# Mutating a nanobody against a bacterial RNA-binding S4 domain-containing protein

The target is a bacterial RNA-binding S4 domain-containing protein.

Target sequence: MEIKIKGDYITLSQILKLSGAASTGGEAKFMILDGRVRVNGRIVNQRNMKIFSGDIVEVDDGVRIKAL

Starting nanobody, numbered sequentially along the chain: EVQLVESGGGLVQPGGSLRLSCAASGRTDNIVVMAWYRQAPGKGRELVAGITSSGSLYYADSVKGRFTISRDNAKNTLYLQMNSLRPEDTAVYYCVATPRVYDPRARNGYTLVRYWGQGTLVTVSS

Backbone model:
């Protein structure tokens, strides 16, 4: 799926919520710390990581989000 | 390296209770999350409940209000108290521990690695 960013960036937690991959901030936080989230192919552990246009966010084998 | 051994599974009637235990050993000092996953016959693994090293809790909607995750730091043991069990809770339950692991290629120098236990079977049936 593709998500348009309104500003310079969106945080990892925010894009996970906006995409529907996480229902709440708590779920997004846990999902990230549980090692389920990749950004540009790498496992990440920072929920406030800045996501810029062109970045790819993936959750496990299923959800793939391209930031625009 | 983390080793995880689950126990406490078994056969129980609907409405019953079970308490699962997970003993952790090895390099346990960098674990940021411990969790219970389950896998029902013919389905994928799903997260049931988790606890962070700071004490924050997460529950799947399907178990909220019925299951309680807890941790005994002195025994390095994770628990899952399962109450009001339903046939839909029938699954193999897995303990998972996720430490931070040094990785110089990671943006903040660490990645996350998940370690899995062998699983314990819970059957809820009349």
């Amino acid at each position: 799926m593709e998500i348009k960013i309104k500003g310079d960036y969106i945080t990892l937690s925010q894009i996970l919520k906006l995409s529907g991959a996480a229902s709440t901030g708590g779920e997004a936080k846990f999902m990230i710390l549980d090692g389920r989230v990749r950004v540009n192919g790498r496992i990440v552990n920072q929920r406030n990581m800045k996501i810029f246009s062109g970045d790819i966010v993936e959750v496990d084998d299923g959800v793939r989000i391209k930031a625009l | 390296e983390v080793q995880l051994v689950e126990s406490g599974g078994g056969l129980v009637q609907p409405g019953g209770s079970l308490r699962l235990s997970c003993a952790a050993s090895g390099r346990t000092d960098n674990i940021v999350v411990m969790a219970w996953y389950r896998q029902a016959p013919g389905k994928g693994r799903e997260l049931v409940a988790g606890i962070t090293s700071s004490g924050s809790l997460y529950y799947a909607d399907s178990v909220k209000g019925r299951f309680t995750i807890s941790r005994d730091n002195a025994k390095n043991t994770l628990y899952l108290q399962m109450n009001s069990l339903r046939p839909e809770d029938t699954a193999v339950y897995y303990c998972v521990a996720t430490p931070r692991v040094y990785d110089p290629r990671a943006r903040n120098g660490y990645t996350l690695v998940r370690y899995w236990g062998q699983g314990t079977l819970v059957t809820v049936s009349s």

All structures and outcomes here come from computational predictions of the interface, not from measurements.

## Round 1: R100L

R100, in the binder's CDR3 loop, only grazes the target's N45. With leucine in its place, the design ranks higher and becomes the incumbent, the one to build on and beat. L100 packs against N45, probably because a compact, uncharged side chain settles there more easily than a long, flexible arginine.

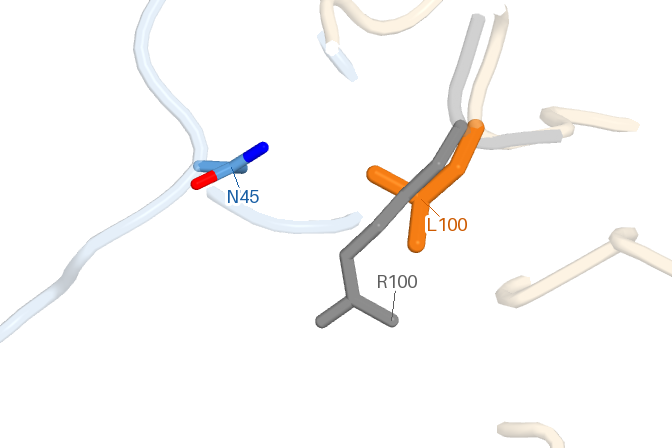
R100L beside target N45, with the old side chain in gray, the new one in orange and target residues in blue. Here and below, any dashes link polar atoms that lie close in one sampled model; some don't hold up in repeat predictions, and the text doesn't count them.

## Round 2: Y58L

In CDR2, leucine replaces a tyrosine that rests against the target's E27 and F30. The ranking hardly moves, so the incumbent stays. L58 keeps both contacts, suggesting that the aromatic ring is dispensable. Elsewhere, binder R114 loses touch with target G35.

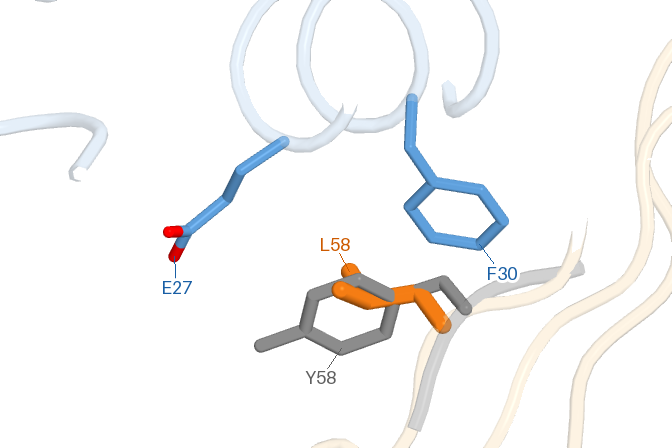
Y58L with target E27 and F30.

## Round 3: Y110L

CDR3's Y110 uses its backbone to hydrogen-bond with target N45. The calculation has no real preference between leucine and tyrosine here, and Y110 is retained. L110 only brushes N45, so neither the ring nor that bond appears decisive.

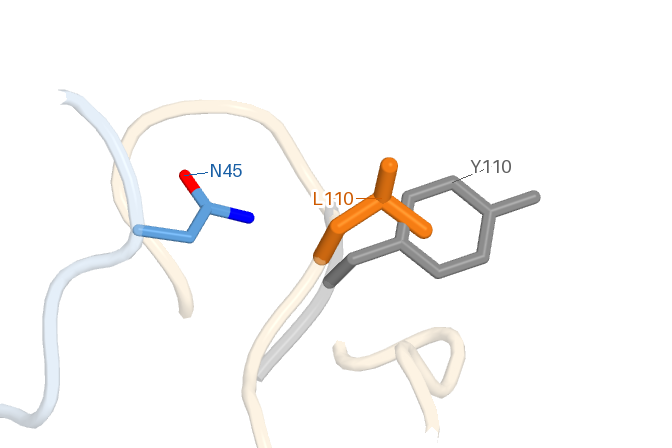
Y110L next to target N45.

## Round 4: T111S

This mutation removes a methyl group from T111, a CDR3 residue in marginal contact with target I43. The variant ranks far lower and is dropped. The model can no longer place the binder on the target with confidence. So faint a contact does not explain the loss, but threonine's branched side chain may help hold the loop in shape.

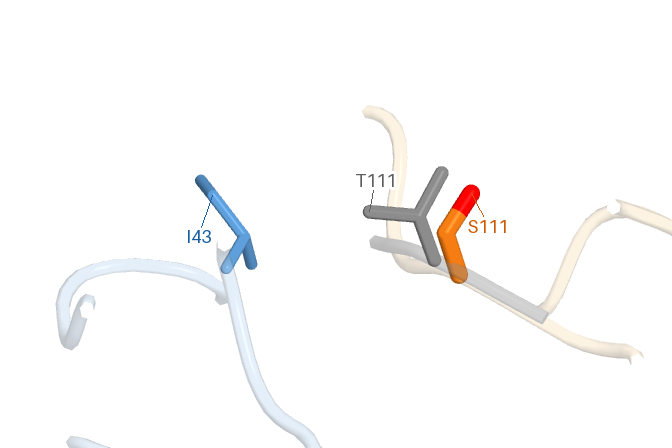
T111S alongside target I43.

## Round 5: L112F

Next along CDR3, L112 nestles among the target's L33, G35, I43 and N45. Phenylalanine here is strongly disfavored by the calculation, and leucine stays. No reliable arrangement of the complex emerges. Both side chains are hydrophobic, so the likely problem is shape: a broad, rigid ring may not fit where leucine does.

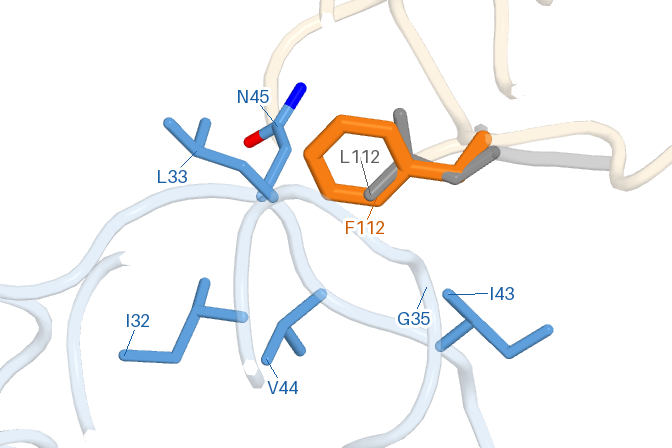
L112F among target I32, L33, G35, I43, V44 and N45.

## Round 6: T111W

Bulky tryptophan now replaces T111, the CDR3 residue that skims target I43. By the model, this variant is much less likely to bind, and it is set aside. Its position on the target is again uncertain. With both a smaller and a larger replacement faring badly, the loop may depend on threonine's particular shape.

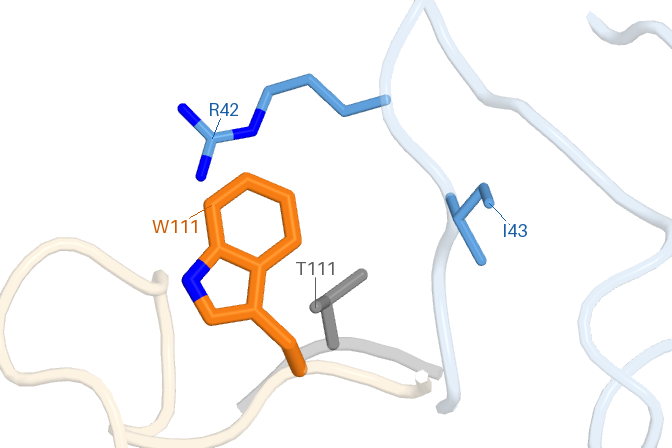
T111W with target R42 and I43.

## Round 7: R107P

R107 in CDR3 leans on the target's M49. Changing it to proline is favored by the calculation, and R107P joins R100L in the incumbent. P107 lies against target R42 instead. Proline may stiffen the loop in a useful shape, and removing a positive charge near a target arginine could also help. This round cannot separate the two effects.

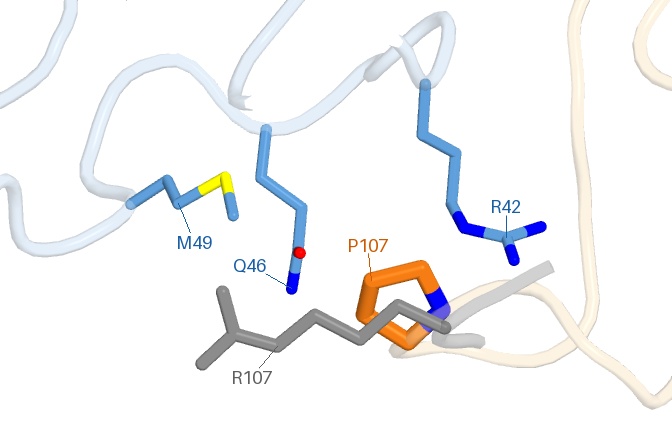
R107P with target R42, Q46 and M49.

## Round 8: N108R

Its CDR3 neighbor N108 hydrogen-bonds to target N45 and packs against Q46. An arginine here ranks lower and is not kept. R108 loses the bond and scarcely reaches Q46, although the backbone of binder R105 gains a hydrogen bond to target R42. Arginine is probably too long to put a polar group where N45 can use it.

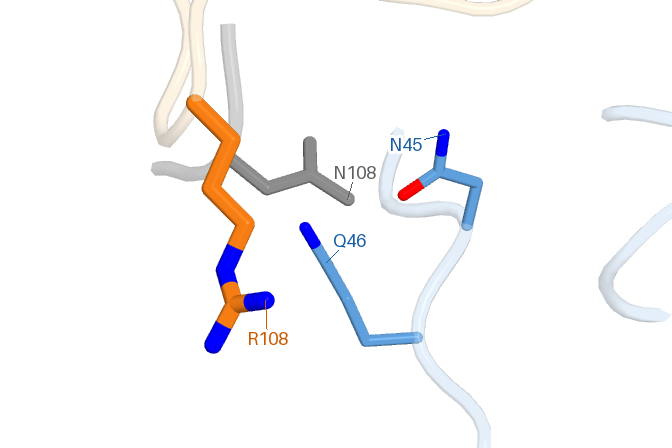
N108R beside target N45 and Q46.

## Round 9: S54G

S54 in CDR2 makes only glancing contact with target K29. Trimming it to glycine leaves the design about as likely to bind, by the model, so the incumbent stands. G54 has no consistent contact with the target, which suggests that the serine side chain adds little.

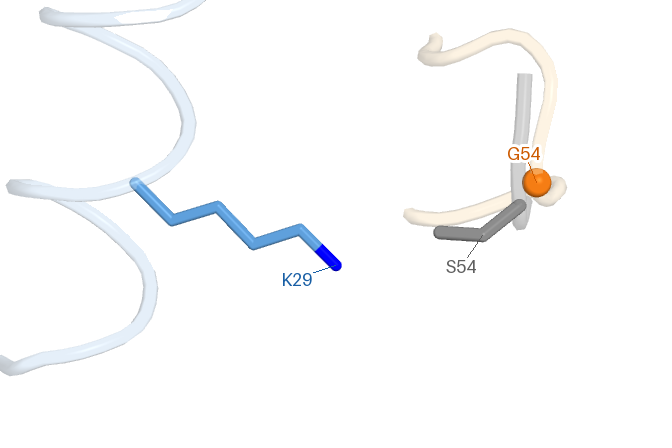
S54G near target K29.

## Round 10: N108S

Serine takes the place of CDR3's N108, which bonds to target N45 and touches Q46. The two designs rank about level, and asparagine remains. S108 preserves both interactions, while binder P107 picks up contact with target M49. Taken with the arginine result, this points to a position suited to short hydrogen-bonding side chains.

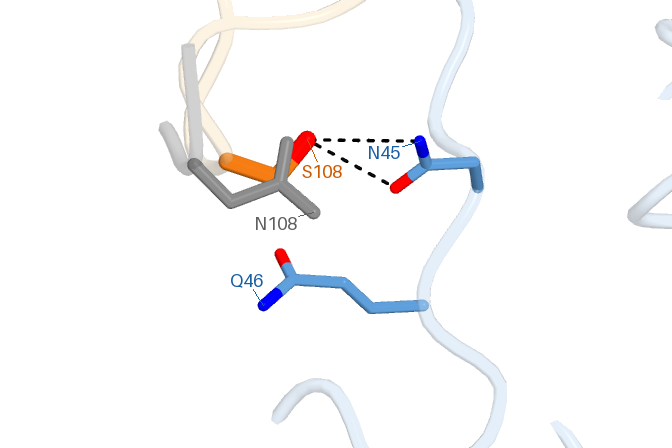
N108S beside target N45 and Q46.

## Round 11: V33T

V33 in CDR1 sits against F30, L33 and D34 on a target helix. The calculation is largely indifferent to the similarly shaped threonine, so valine stays. T33 still touches F30 and L33 and now hydrogen-bonds to D34, and binder V32 gains contact with target L33. The new bond may only repay the cost of taking a hydroxyl group out of water.

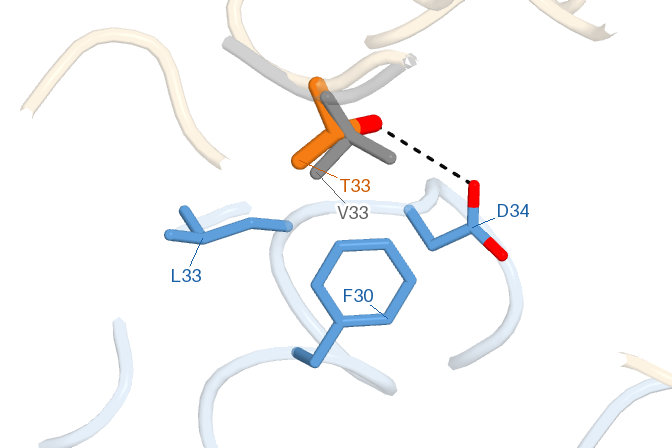
V33T with target F30, L33 and D34.

## Round 12: S54D

Back in CDR2, aspartate replaces the serine that just brushes target K29. The model rates this variant more likely to bind, and it becomes the incumbent. D54 forms a salt bridge with K29, and binder P107 gains contact with target M49. Charge pairing is the likelier cause, since the same M49 contact appears with N108S and brings no net gain there.

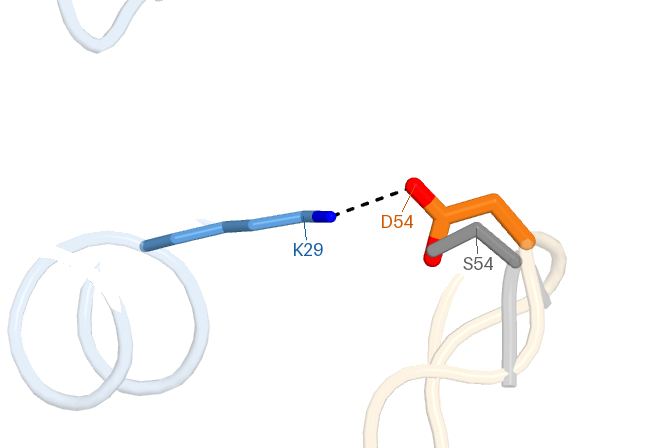
S54D near target K29.

## Round 13: R114Y

Toward the end of CDR3, R114 hydrogen-bonds to the backbone of target D34. Swapping it for tyrosine sends the design far down the ranking, and arginine is kept. The predicted complex is too uncertain to read contacts from. Tyrosine plausibly lacks the flexible reach to make that bond, and it offers no positive charge to the acidic D34.

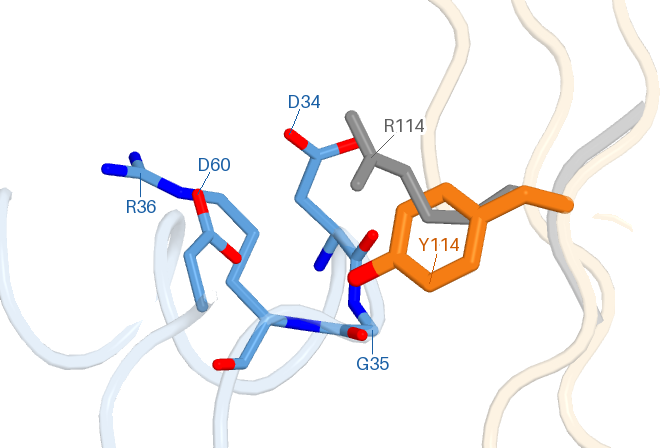
R114Y overlaid on the incumbent's pose, with target D34, G35, R36 and D60.

## Round 14: V33A

Alanine shortens CDR1's V33, which touches the target's F30, L33 and D34. The result is a near tie in rank, leaving the incumbent unchanged. A33 keeps F30 and L33 but loses D34. Binder T52 now meets F30 and L33 as well, perhaps making up for the smaller side chain.

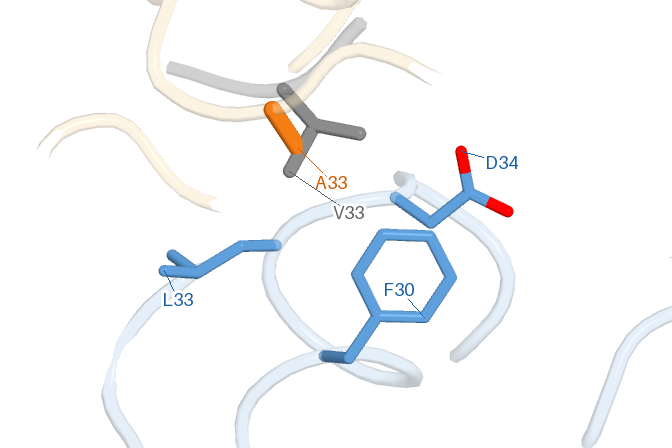
V33A with target F30, L33 and D34.

## Round 15: L112F

L112F returns in a binder that now carries P107 and D54, with the CDR3 leucine still surrounded by target L33, G35, I43 and N45. Once more the calculation heavily disfavors it, and it is discarded. The model finds no dependable way to seat the binder. Getting this result in two backgrounds supports the idea of a local size or shape limit.

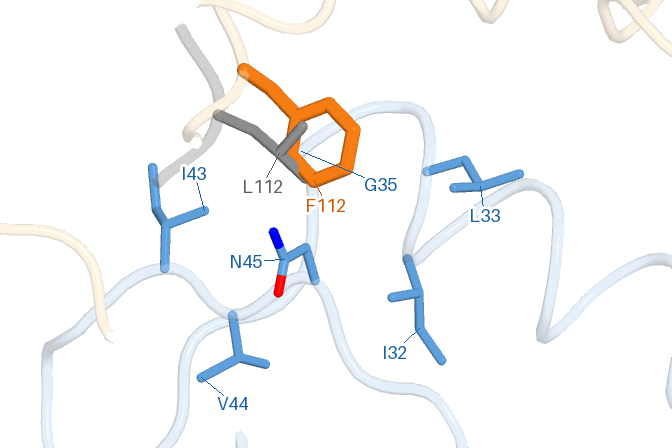
L112F among target I32, L33, G35, I43, V44 and N45.

## Round 16: Y58Q

Glutamine replaces CDR2's Y58, which lies against target E27 and F30. The variant ranks higher and takes over as incumbent. Q58 touches the same residues, as leucine does in round 2, so the contacts alone do not explain the gain. A flexible, polar side chain may suit the charged E27 better than either tyrosine or leucine, though leucine is tested only in an earlier background.

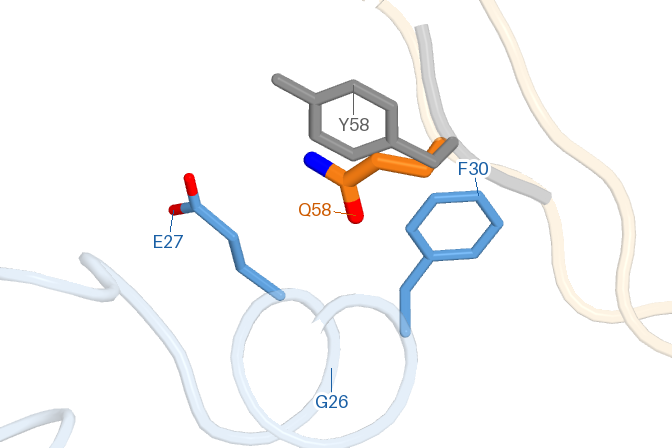
Y58Q with target G26, E27 and F30.

## The final design: S54D+Y58Q+R100L+R107P

The best design overall is: EVQLVESGGGLVQPGGSLRLSCAASGRTDNIVVMAWYRQAPGKGRELVAGITSDGSLQYADSVKGRFTISRDNAKNTLYLQMNSLRPEDTAVYYCVATPLVYDPRAPNGYTLVRYWGQGTLVTVSS

It ranks far higher than the starting nanobody, and its interface is predicted with moderate confidence.

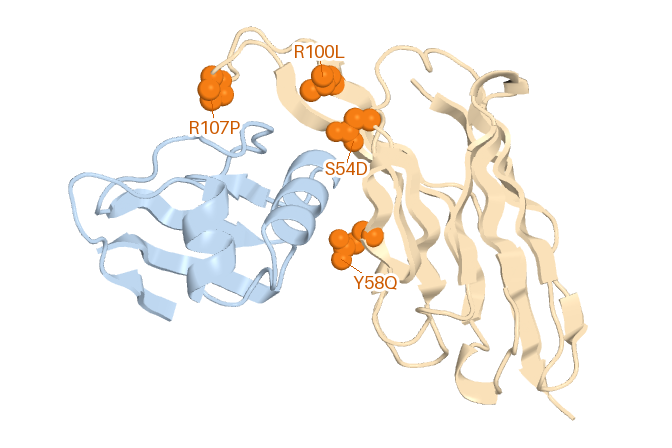
The whole final complex, with the target in pale blue, the binder in pale orange and the side chains that differ from the start as orange spheres.

## What this target wants from a binder

Along the target helix that runs from G26 to D34, the predictions favor hydrophobic packing flanked by polar partners. Binder V33 and framework residue L47 cover target F30, with alanine or threonine also tolerated at binder position 33. An aspartate at 54 pairs with target K29, and glutamine is the preferred residue tried at 58, beside target E27. Target D34 takes hydrogen bonds from binder Y37, T98 and R114, and the arginine adds a salt bridge in the final model. Y37, L47 and T98 are never mutated, so their roles rest on modelled contacts alone.

Around the target loop containing N45, the predictions favor compact CDR3 side chains: leucine at 100 and 112, proline at 107, and a short hydrogen-bonding residue, asparagine or serine, at 108. Position 110 accepts either tyrosine or leucine.

The calculation argues against arginine at binder position 108, and much more strongly against phenylalanine at 112, tyrosine at 114, and serine or tryptophan at 111. It favors keeping T111 even though that residue hardly meets the target, so a sparse contact is no guarantee that a position is free to change.